The target is thioredoxin from Diabrotica: MLIEIENKADLQNRLKEAGDSLVILEFIASWCGPCKMIGPKVEQLAKRFQDILFFRIDVDEFEDISLQYEVTSMPTFVFMQNNETLETLIGANSEKLVQAVNTYYSLSD

The starting binder is a nanobody, numbered sequentially along its chain: DVQLVESGGGLVQPGGSLRLSCAASESIAEINYLAWYRQGPGEQRELVAVINSNGRAAYADSVKGRFTISRDNAKNMVYLLMSNLRPEDTAVYYCNRVQSDPWGQGTQVTVSS

Structure prediction before any mutation:
């Protein structure tokens, strides 16, 4: 399930509502070519793994969120569960993204 | 911070089995995610397995079906049971909390014919 985050309060509420769900934060920018290239793969994964919550965050609109997660390069994927970061993937590597999703989805109920 | 000490590594033939142990200096009952990582020569450290407080586990594709992670909160221990070992499993194995520093010394596993 792919959700575009509107602001910091929206992210905090959605993380609270996520419970034990696996959450993947995707940090992107509209000018980011690699972000556009991997975008269809992210959408495909979000459809395939309906129990996984993909939160898309535009770093140019939400600098406070980007600072909190120390994001300096796009795209960045932060894998989380129960407000703990499991792994951070930097860059538009579709194979690594798919491998990480396949690995961590087993932690979901 | 909890200190985690790895042991149980060694030299083993391909197809063999080995159980790694990780002893915690403090209670692990409140630690939600514990994991085994490995690092081969000249390689980056990679996740092998992770286990949450509910006992649910996840595995890297390269070890699925061969490795089993477990935790014993009463003994403050984390284990990695490795079966059907392959030469590519040769690495230093580390136990840690996810996304945490510092790292222990690890335990060497060498799989050689």

All structures here are computed rather than measured, as is every verdict on whether a mutation helps, hurts or preserves binding.

What happens when the binder takes Val50Phe and Arg56Lys, both in CDR2? The mutant is far less likely to bind, by the model, and has no reliable pose. Both original residues lie against the target's Leu107, and Arg56 forms a salt bridge with its Asp109. Phenylalanine may be too bulky or lysine too short, but the two effects cannot be separated.

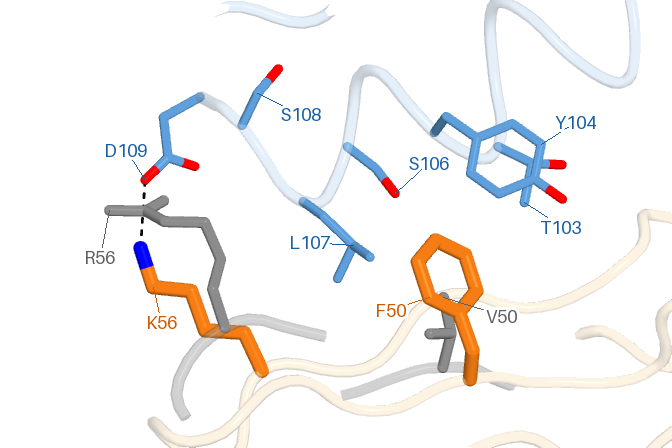
Arg56Lys and Val50Phe near the target's Tyr104, Leu107 and Asp109, with old side chains gray, new ones orange and target residues blue. The close-ups each come from a single predicted structure, whose polar contacts are dashed; some don't hold up in repeat predictions, and the text doesn't count them.

How does Gln99Met in CDR3 fare? Predicted binding is about the same. Glutamine rests on the target's strand at Thr85 and Leu86, and the similarly sized, nonpolar methionine also reaches Glu87. The extra contact brings no clear gain, so the parent sequence keeps glutamine.

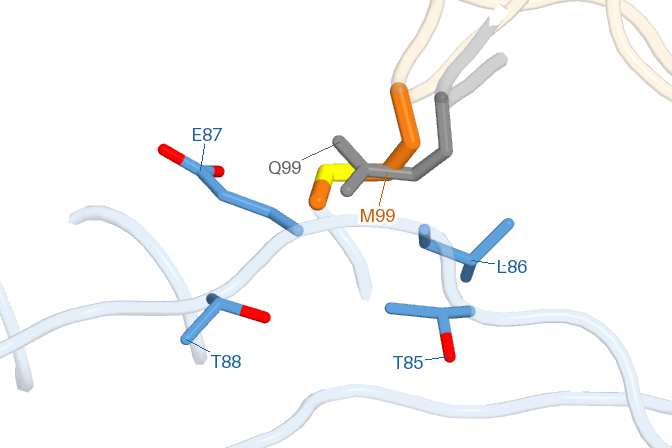
Gln99Met beside the target's Thr85, Leu86 and Glu87.

What about Tyr33Val, Arg56Lys, Ala57Val and Tyr59His together? This is expected to be a much weaker binder, with no settled placement. In the parent sequence, CDR1's Tyr33 hydrogen-bonds to the target's Gln81 and Asn82 and packs against Gln81, Glu84 and Leu86. Valine has neither its reach nor its hydroxyl, making this a likelier culprit than the changes at 57 and 59, which only graze the target.

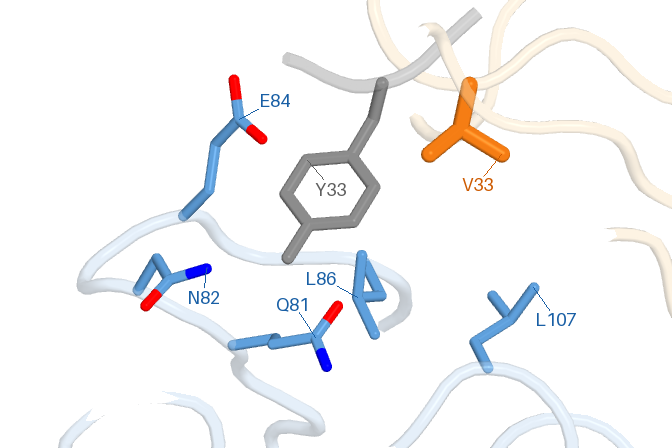
Tyr33Val with the target's Gln81, Asn82, Glu84 and Leu86.

Where do Tyr33Met and Arg56Ala take the design? By the model, binding becomes far less likely, and no dependable complex forms. Methionine cannot reproduce tyrosine's hydrogen bonds, and alanine cannot pair with the target's Asp109. Either loss could contribute.

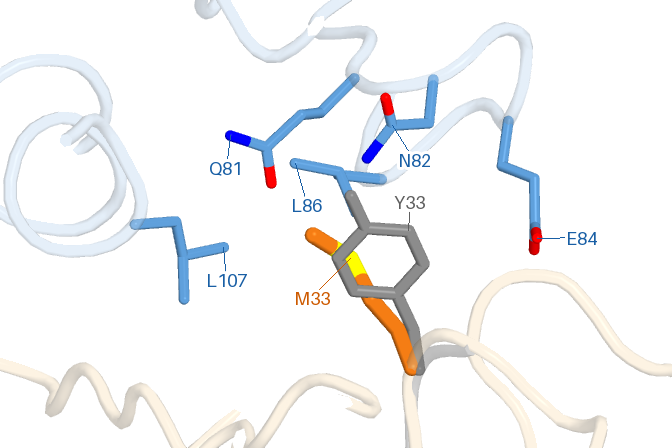
Tyr33Met, overlaid on the parent's pose, near the target's Gln81, Asn82 and Leu86.

How do Glu30Gly, Ala57Thr, Val98Pro and Gln99Lys work as a group? They give what is expected to be a far weaker binder, its position uncertain. Of the four original residues, only Gln99 makes substantial contact. Lysine would bring a charge near the target's Leu86, while glycine and proline can reshape loops, so the cause stays open.

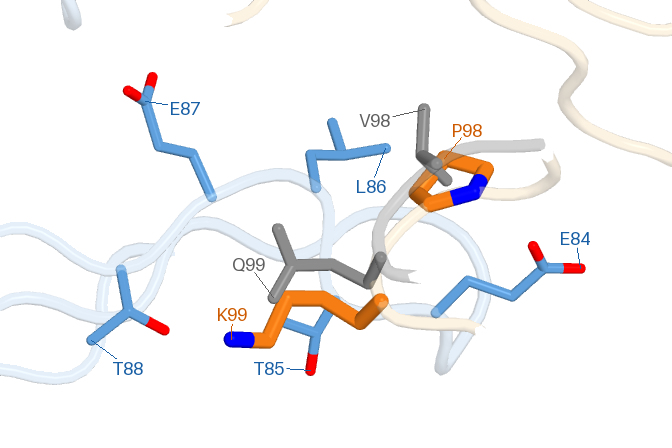
Gln99Lys and Val98Pro along the target's Glu84 to Thr88.

What does Tyr33Ala do by itself? The model finds the mutant much less likely to bind and cannot place it confidently. Trimming tyrosine to a methyl group removes both the ring that lies on the target's Leu86 and the hydroxyl available to its Gln81 and Asn82. This single mutation marks Tyr33 as an anchor, and fits the earlier results with valine and methionine.

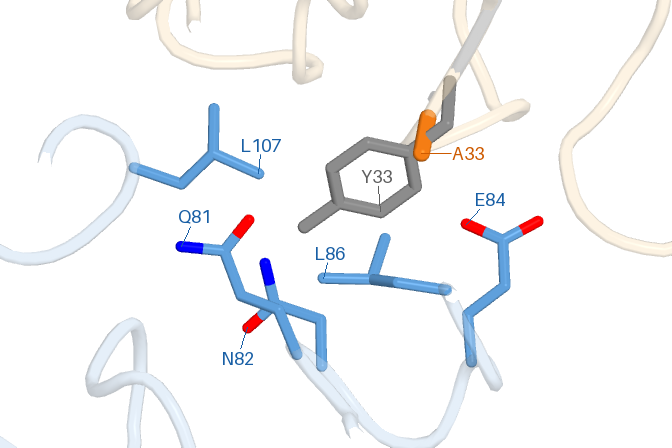
Tyr33Ala facing the target's Gln81, Asn82, Glu84 and Leu86.

And Gln99Gly alone? A much weaker binder is expected, again without a trustworthy pose. Glycine leaves no side chain to cover the target's Thr85 and Leu86, and may loosen CDR3. Since methionine is tolerated, the position seems to need some bulk more than it needs an amide.

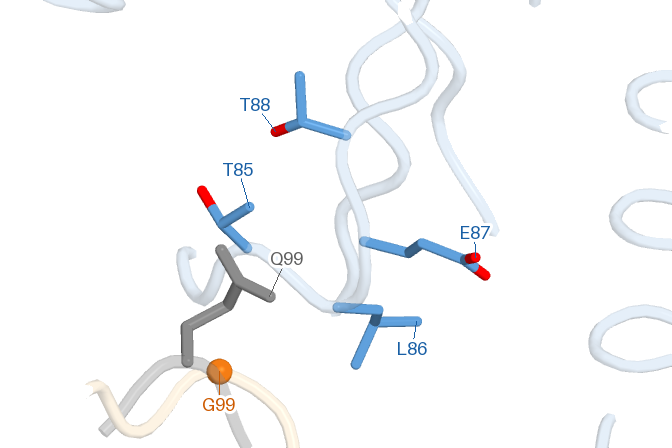
Gln99Gly next to the target's Thr85 and Leu86.

What follows from Ala58Gly in CDR2? The mutant is expected to be a stronger binder and becomes the parent sequence. Alanine presses on the target's Thr103 and Leu107, whereas glycine only brushes these and Ser106. Elsewhere, the binder's Tyr33 gains a hydrogen bond to the backbone of target Gln81, and its Asn52 now packs against target Leu107 and bonds to that residue's backbone. Removing the methyl group probably lets the binder settle more closely against the helix.

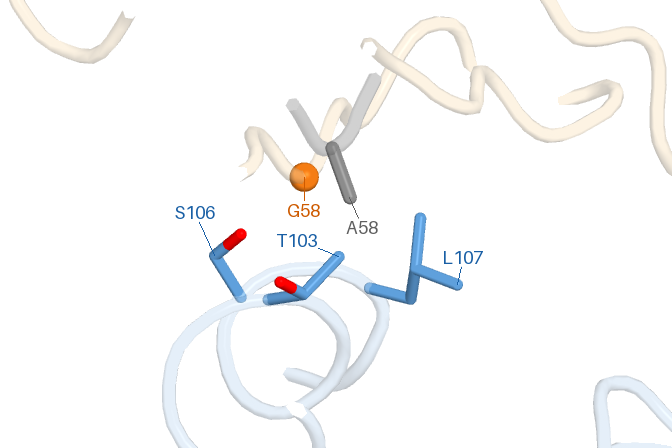
Ala58Gly against the target's Thr103, Ser106 and Leu107.

What comes of combining Tyr33Leu, Val50Ile, Gly58Leu and Gln99Arg? Binding is far less likely, by the model, and no convincing pose emerges. Losing the tyrosine could be enough. The mutant also adds bulk at 58, and enlarges Val50 where it meets the target's Tyr104 and Leu107.

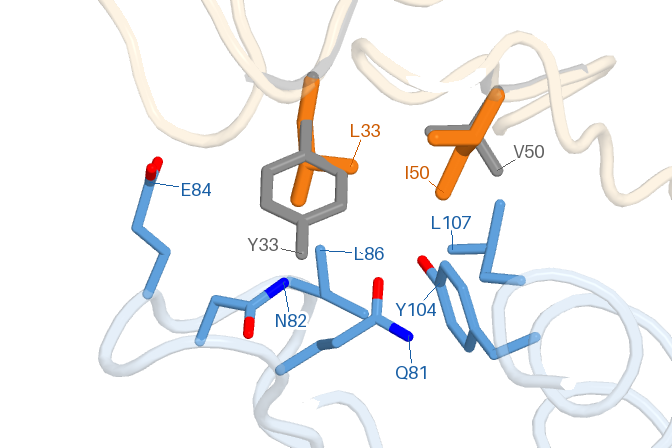
Tyr33Leu and Val50Ile, overlaid on the parent's pose, with the target's Gln81, Leu86, Tyr104 and Leu107.

How does the pair Asn52Ser and Gln99Met perform? It yields what is expected to be a stronger binder, and both mutations are kept. Methionine again extends the strand contact to the target's Glu87. Serine, however, gives up asparagine's hydrogen bond and most of its packing on target Leu107, and the binder's Tyr33 loses its bond to the Gln81 backbone. The contacts do not readily explain the gain, and neither mutation is tested alone on this parent.

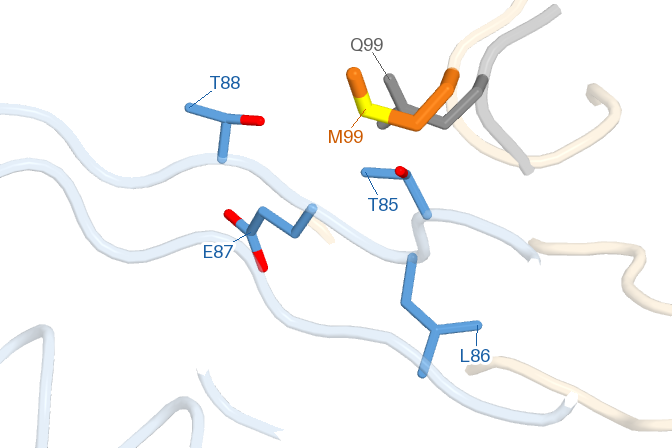
Gln99Met along the target's Thr85 to Thr88.

What is the effect of Asn32Leu, Tyr33Ala, Arg56Thr and Tyr59Arg? The expected result is a far weaker binder that the model cannot position reliably. Tyr33Ala is already known to be costly in these predictions. Leucine also cannot keep Asn32's hydrogen bond to the target's Glu84, nor threonine the salt bridge to its Asp109.

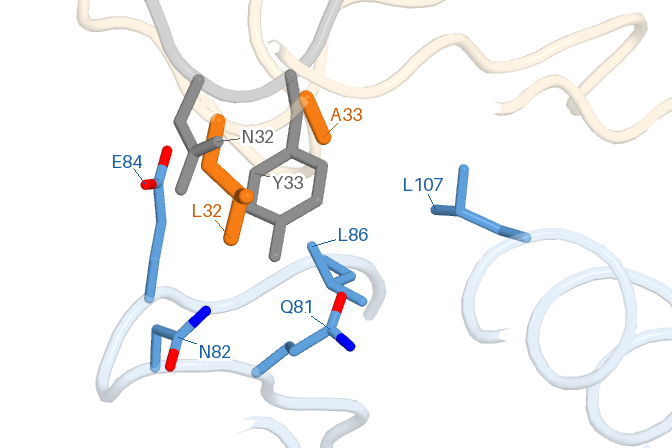
Tyr33Ala and Asn32Leu near the target's Gln81, Asn82 and Glu84.

Does Asn54Lys in CDR2 make a difference? By the model, the mutant is about as likely to bind, so the parent sequence stands. Asparagine has no lasting contact, while the longer, positive lysine forms a salt bridge with the target's Asp20. Such pairs often add little on a surface, where water competes for both charges.

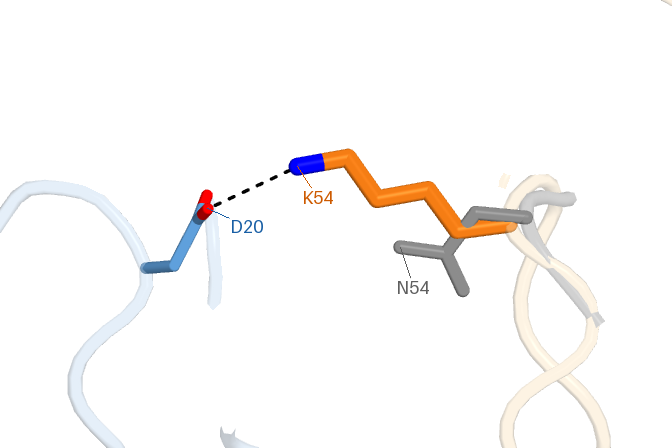
Asn54Lys and the target's Asp20.

What if Asn54Lys comes with Gly55Asn, Val98Pro and Ser100Ala? This mutant is more likely to bind, by the model, and all four mutations pass into the parent sequence. Lys54 again pairs with the target's Asp20, proline lies on its Leu86 as valine did, and positions 55 and 100 make no steady contact before or after. Because lysine alone is neutral, the gain seems to need at least one of the others, perhaps by steadying a loop. Proline at 98 is evidently tolerated, despite its earlier appearance in a much weaker predicted binder.

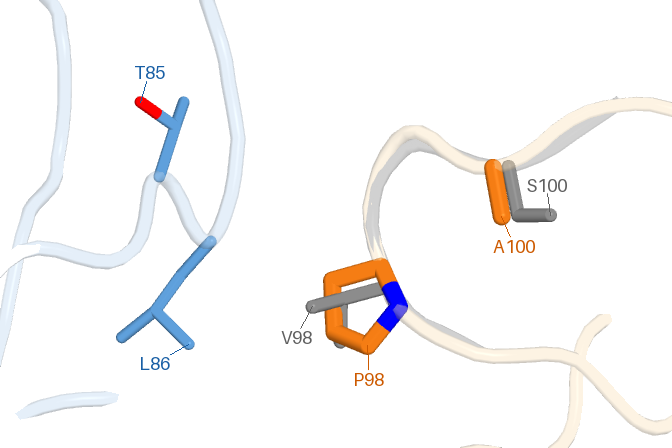
Val98Pro and Ser100Ala beside the target's Thr85 and Leu86.

How does the binder respond to Arg56Leu and Tyr59Asn? Its predicted binding is essentially unchanged, and neither is adopted. Leucine loses the salt bridge to the target's Asp109 but still packs against that residue and Leu107, adding Ser108. Position 59 bonds to target Thr103 through its backbone, so the bond survives the swap, and the binder's Asp61 gains contact with the target's Gln99. The salt bridge thus appears dispensable, at least in this combination.

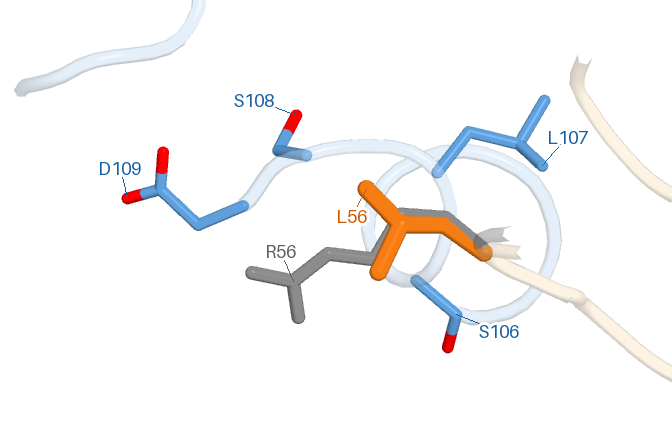
Arg56Leu with the target's Leu107, Ser108 and Asp109.

What does Gly58Pro bring? The mutant is expected to be a much weaker binder. Proline makes fuller contact than glycine with the target's Thr103, Ser106 and Leu107, but its neighbors suffer: Val50 loses target Tyr104, Tyr59 loses its backbone bond to Thr103, and Met99 loses Leu86. The rigid ring probably wedges the surfaces apart, consistent with glycine outperforming alanine here.

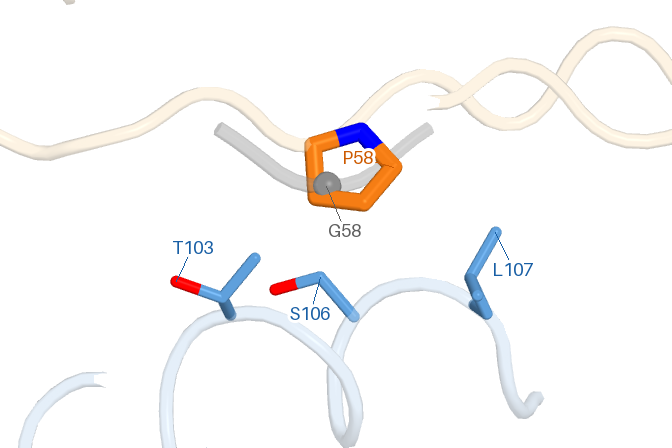
Gly58Pro against the target's Thr103, Ser106 and Leu107.

How about Val50Arg, Ile51Leu, Arg56Tyr and Ala57His? The model rates this mutant far less likely to bind and finds no firm pose. Arginine puts a long, charged side chain where valine fits against the target's hydrophobic Tyr104 and Leu107. That is a plausible cause, though the other three mutations also border Leu107.

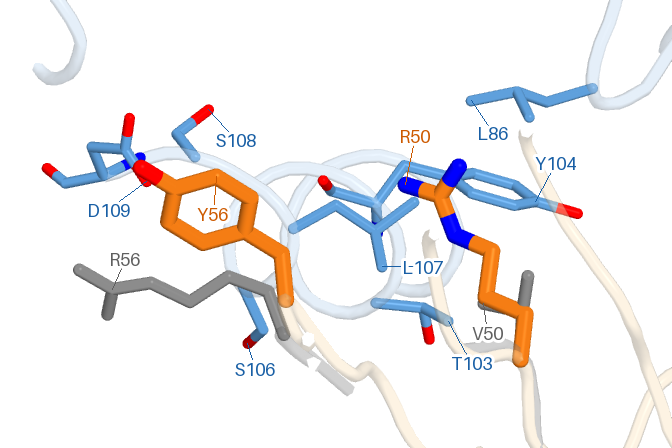
Arg56Tyr and Val50Arg, overlaid on the parent's pose, near the target's Tyr104, Leu107 and Asp109.

What results from Ser52Asn, Lys54Arg, Ala57Thr and Met99Gln? A weaker binder is expected, so the parent sequence stays. Asn52 regains its hydrogen bond to the backbone of target Leu107, Arg54 pairs with both Asp20 and Asp109, and Thr57 makes a backbone bond to the target's Ser106. Glutamine at 99, though, keeps only Thr85, losing Leu86 and Glu87. The lost packing may outweigh the new polar contacts, although no mutation is isolated.

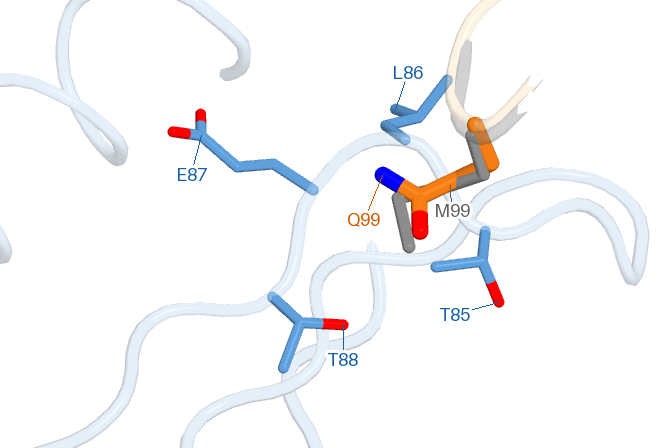
Met99Gln beside the target's Thr85, Leu86 and Glu87.

The best design carries Asn52Ser, Asn54Lys, Gly55Asn, Ala58Gly, Val98Pro, Gln99Met and Ser100Ala. It has a confidently modelled interface and is expected to be a far stronger binder than the starting nanobody: DVQLVESGGGLVQPGGSLRLSCAASESIAEINYLAWYRQGPGEQRELVAVISSKNRAGYADSVKGRFTISRDNAKNMVYLLMSNLRPEDTAVYYCNRPMADPWGQGTQVTVSS

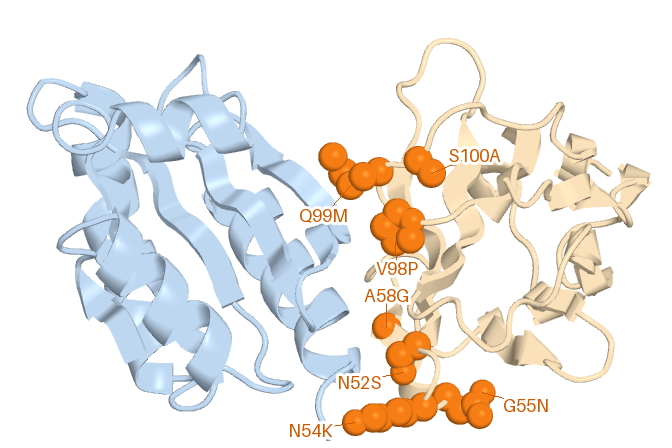
The final complex, with the target pale blue, the binder pale orange and side chains that differ from the start as orange spheres.

The predictions favor a binder that covers two patches on this thioredoxin. On the strand side, they favor tyrosine at binder position 33, bonding to the target's Gln81 and Asn82 and lying on Leu86, with Asn32 bonding to Glu84. Pro98 adds packing on Leu86, and position 99 suits a long, uncharged side chain such as methionine.

On the helix side, they favor compact hydrophobic residues, Leu47 and Val50, against the target's Tyr104, with Val50 also meeting Leu107. Glycine does best at 58, probably by leaving room for the backbone of residue 59 to bond to target Thr103. Arginine or leucine can cover Leu107 from position 56, while the salt bridges to the target's Asp20 and Asp109 look secondary.

The predictions argue against replacing Tyr33, stripping the side chain from 99 or crowding 58. Larger residues at 50 also look risky, though they appear only alongside other mutations.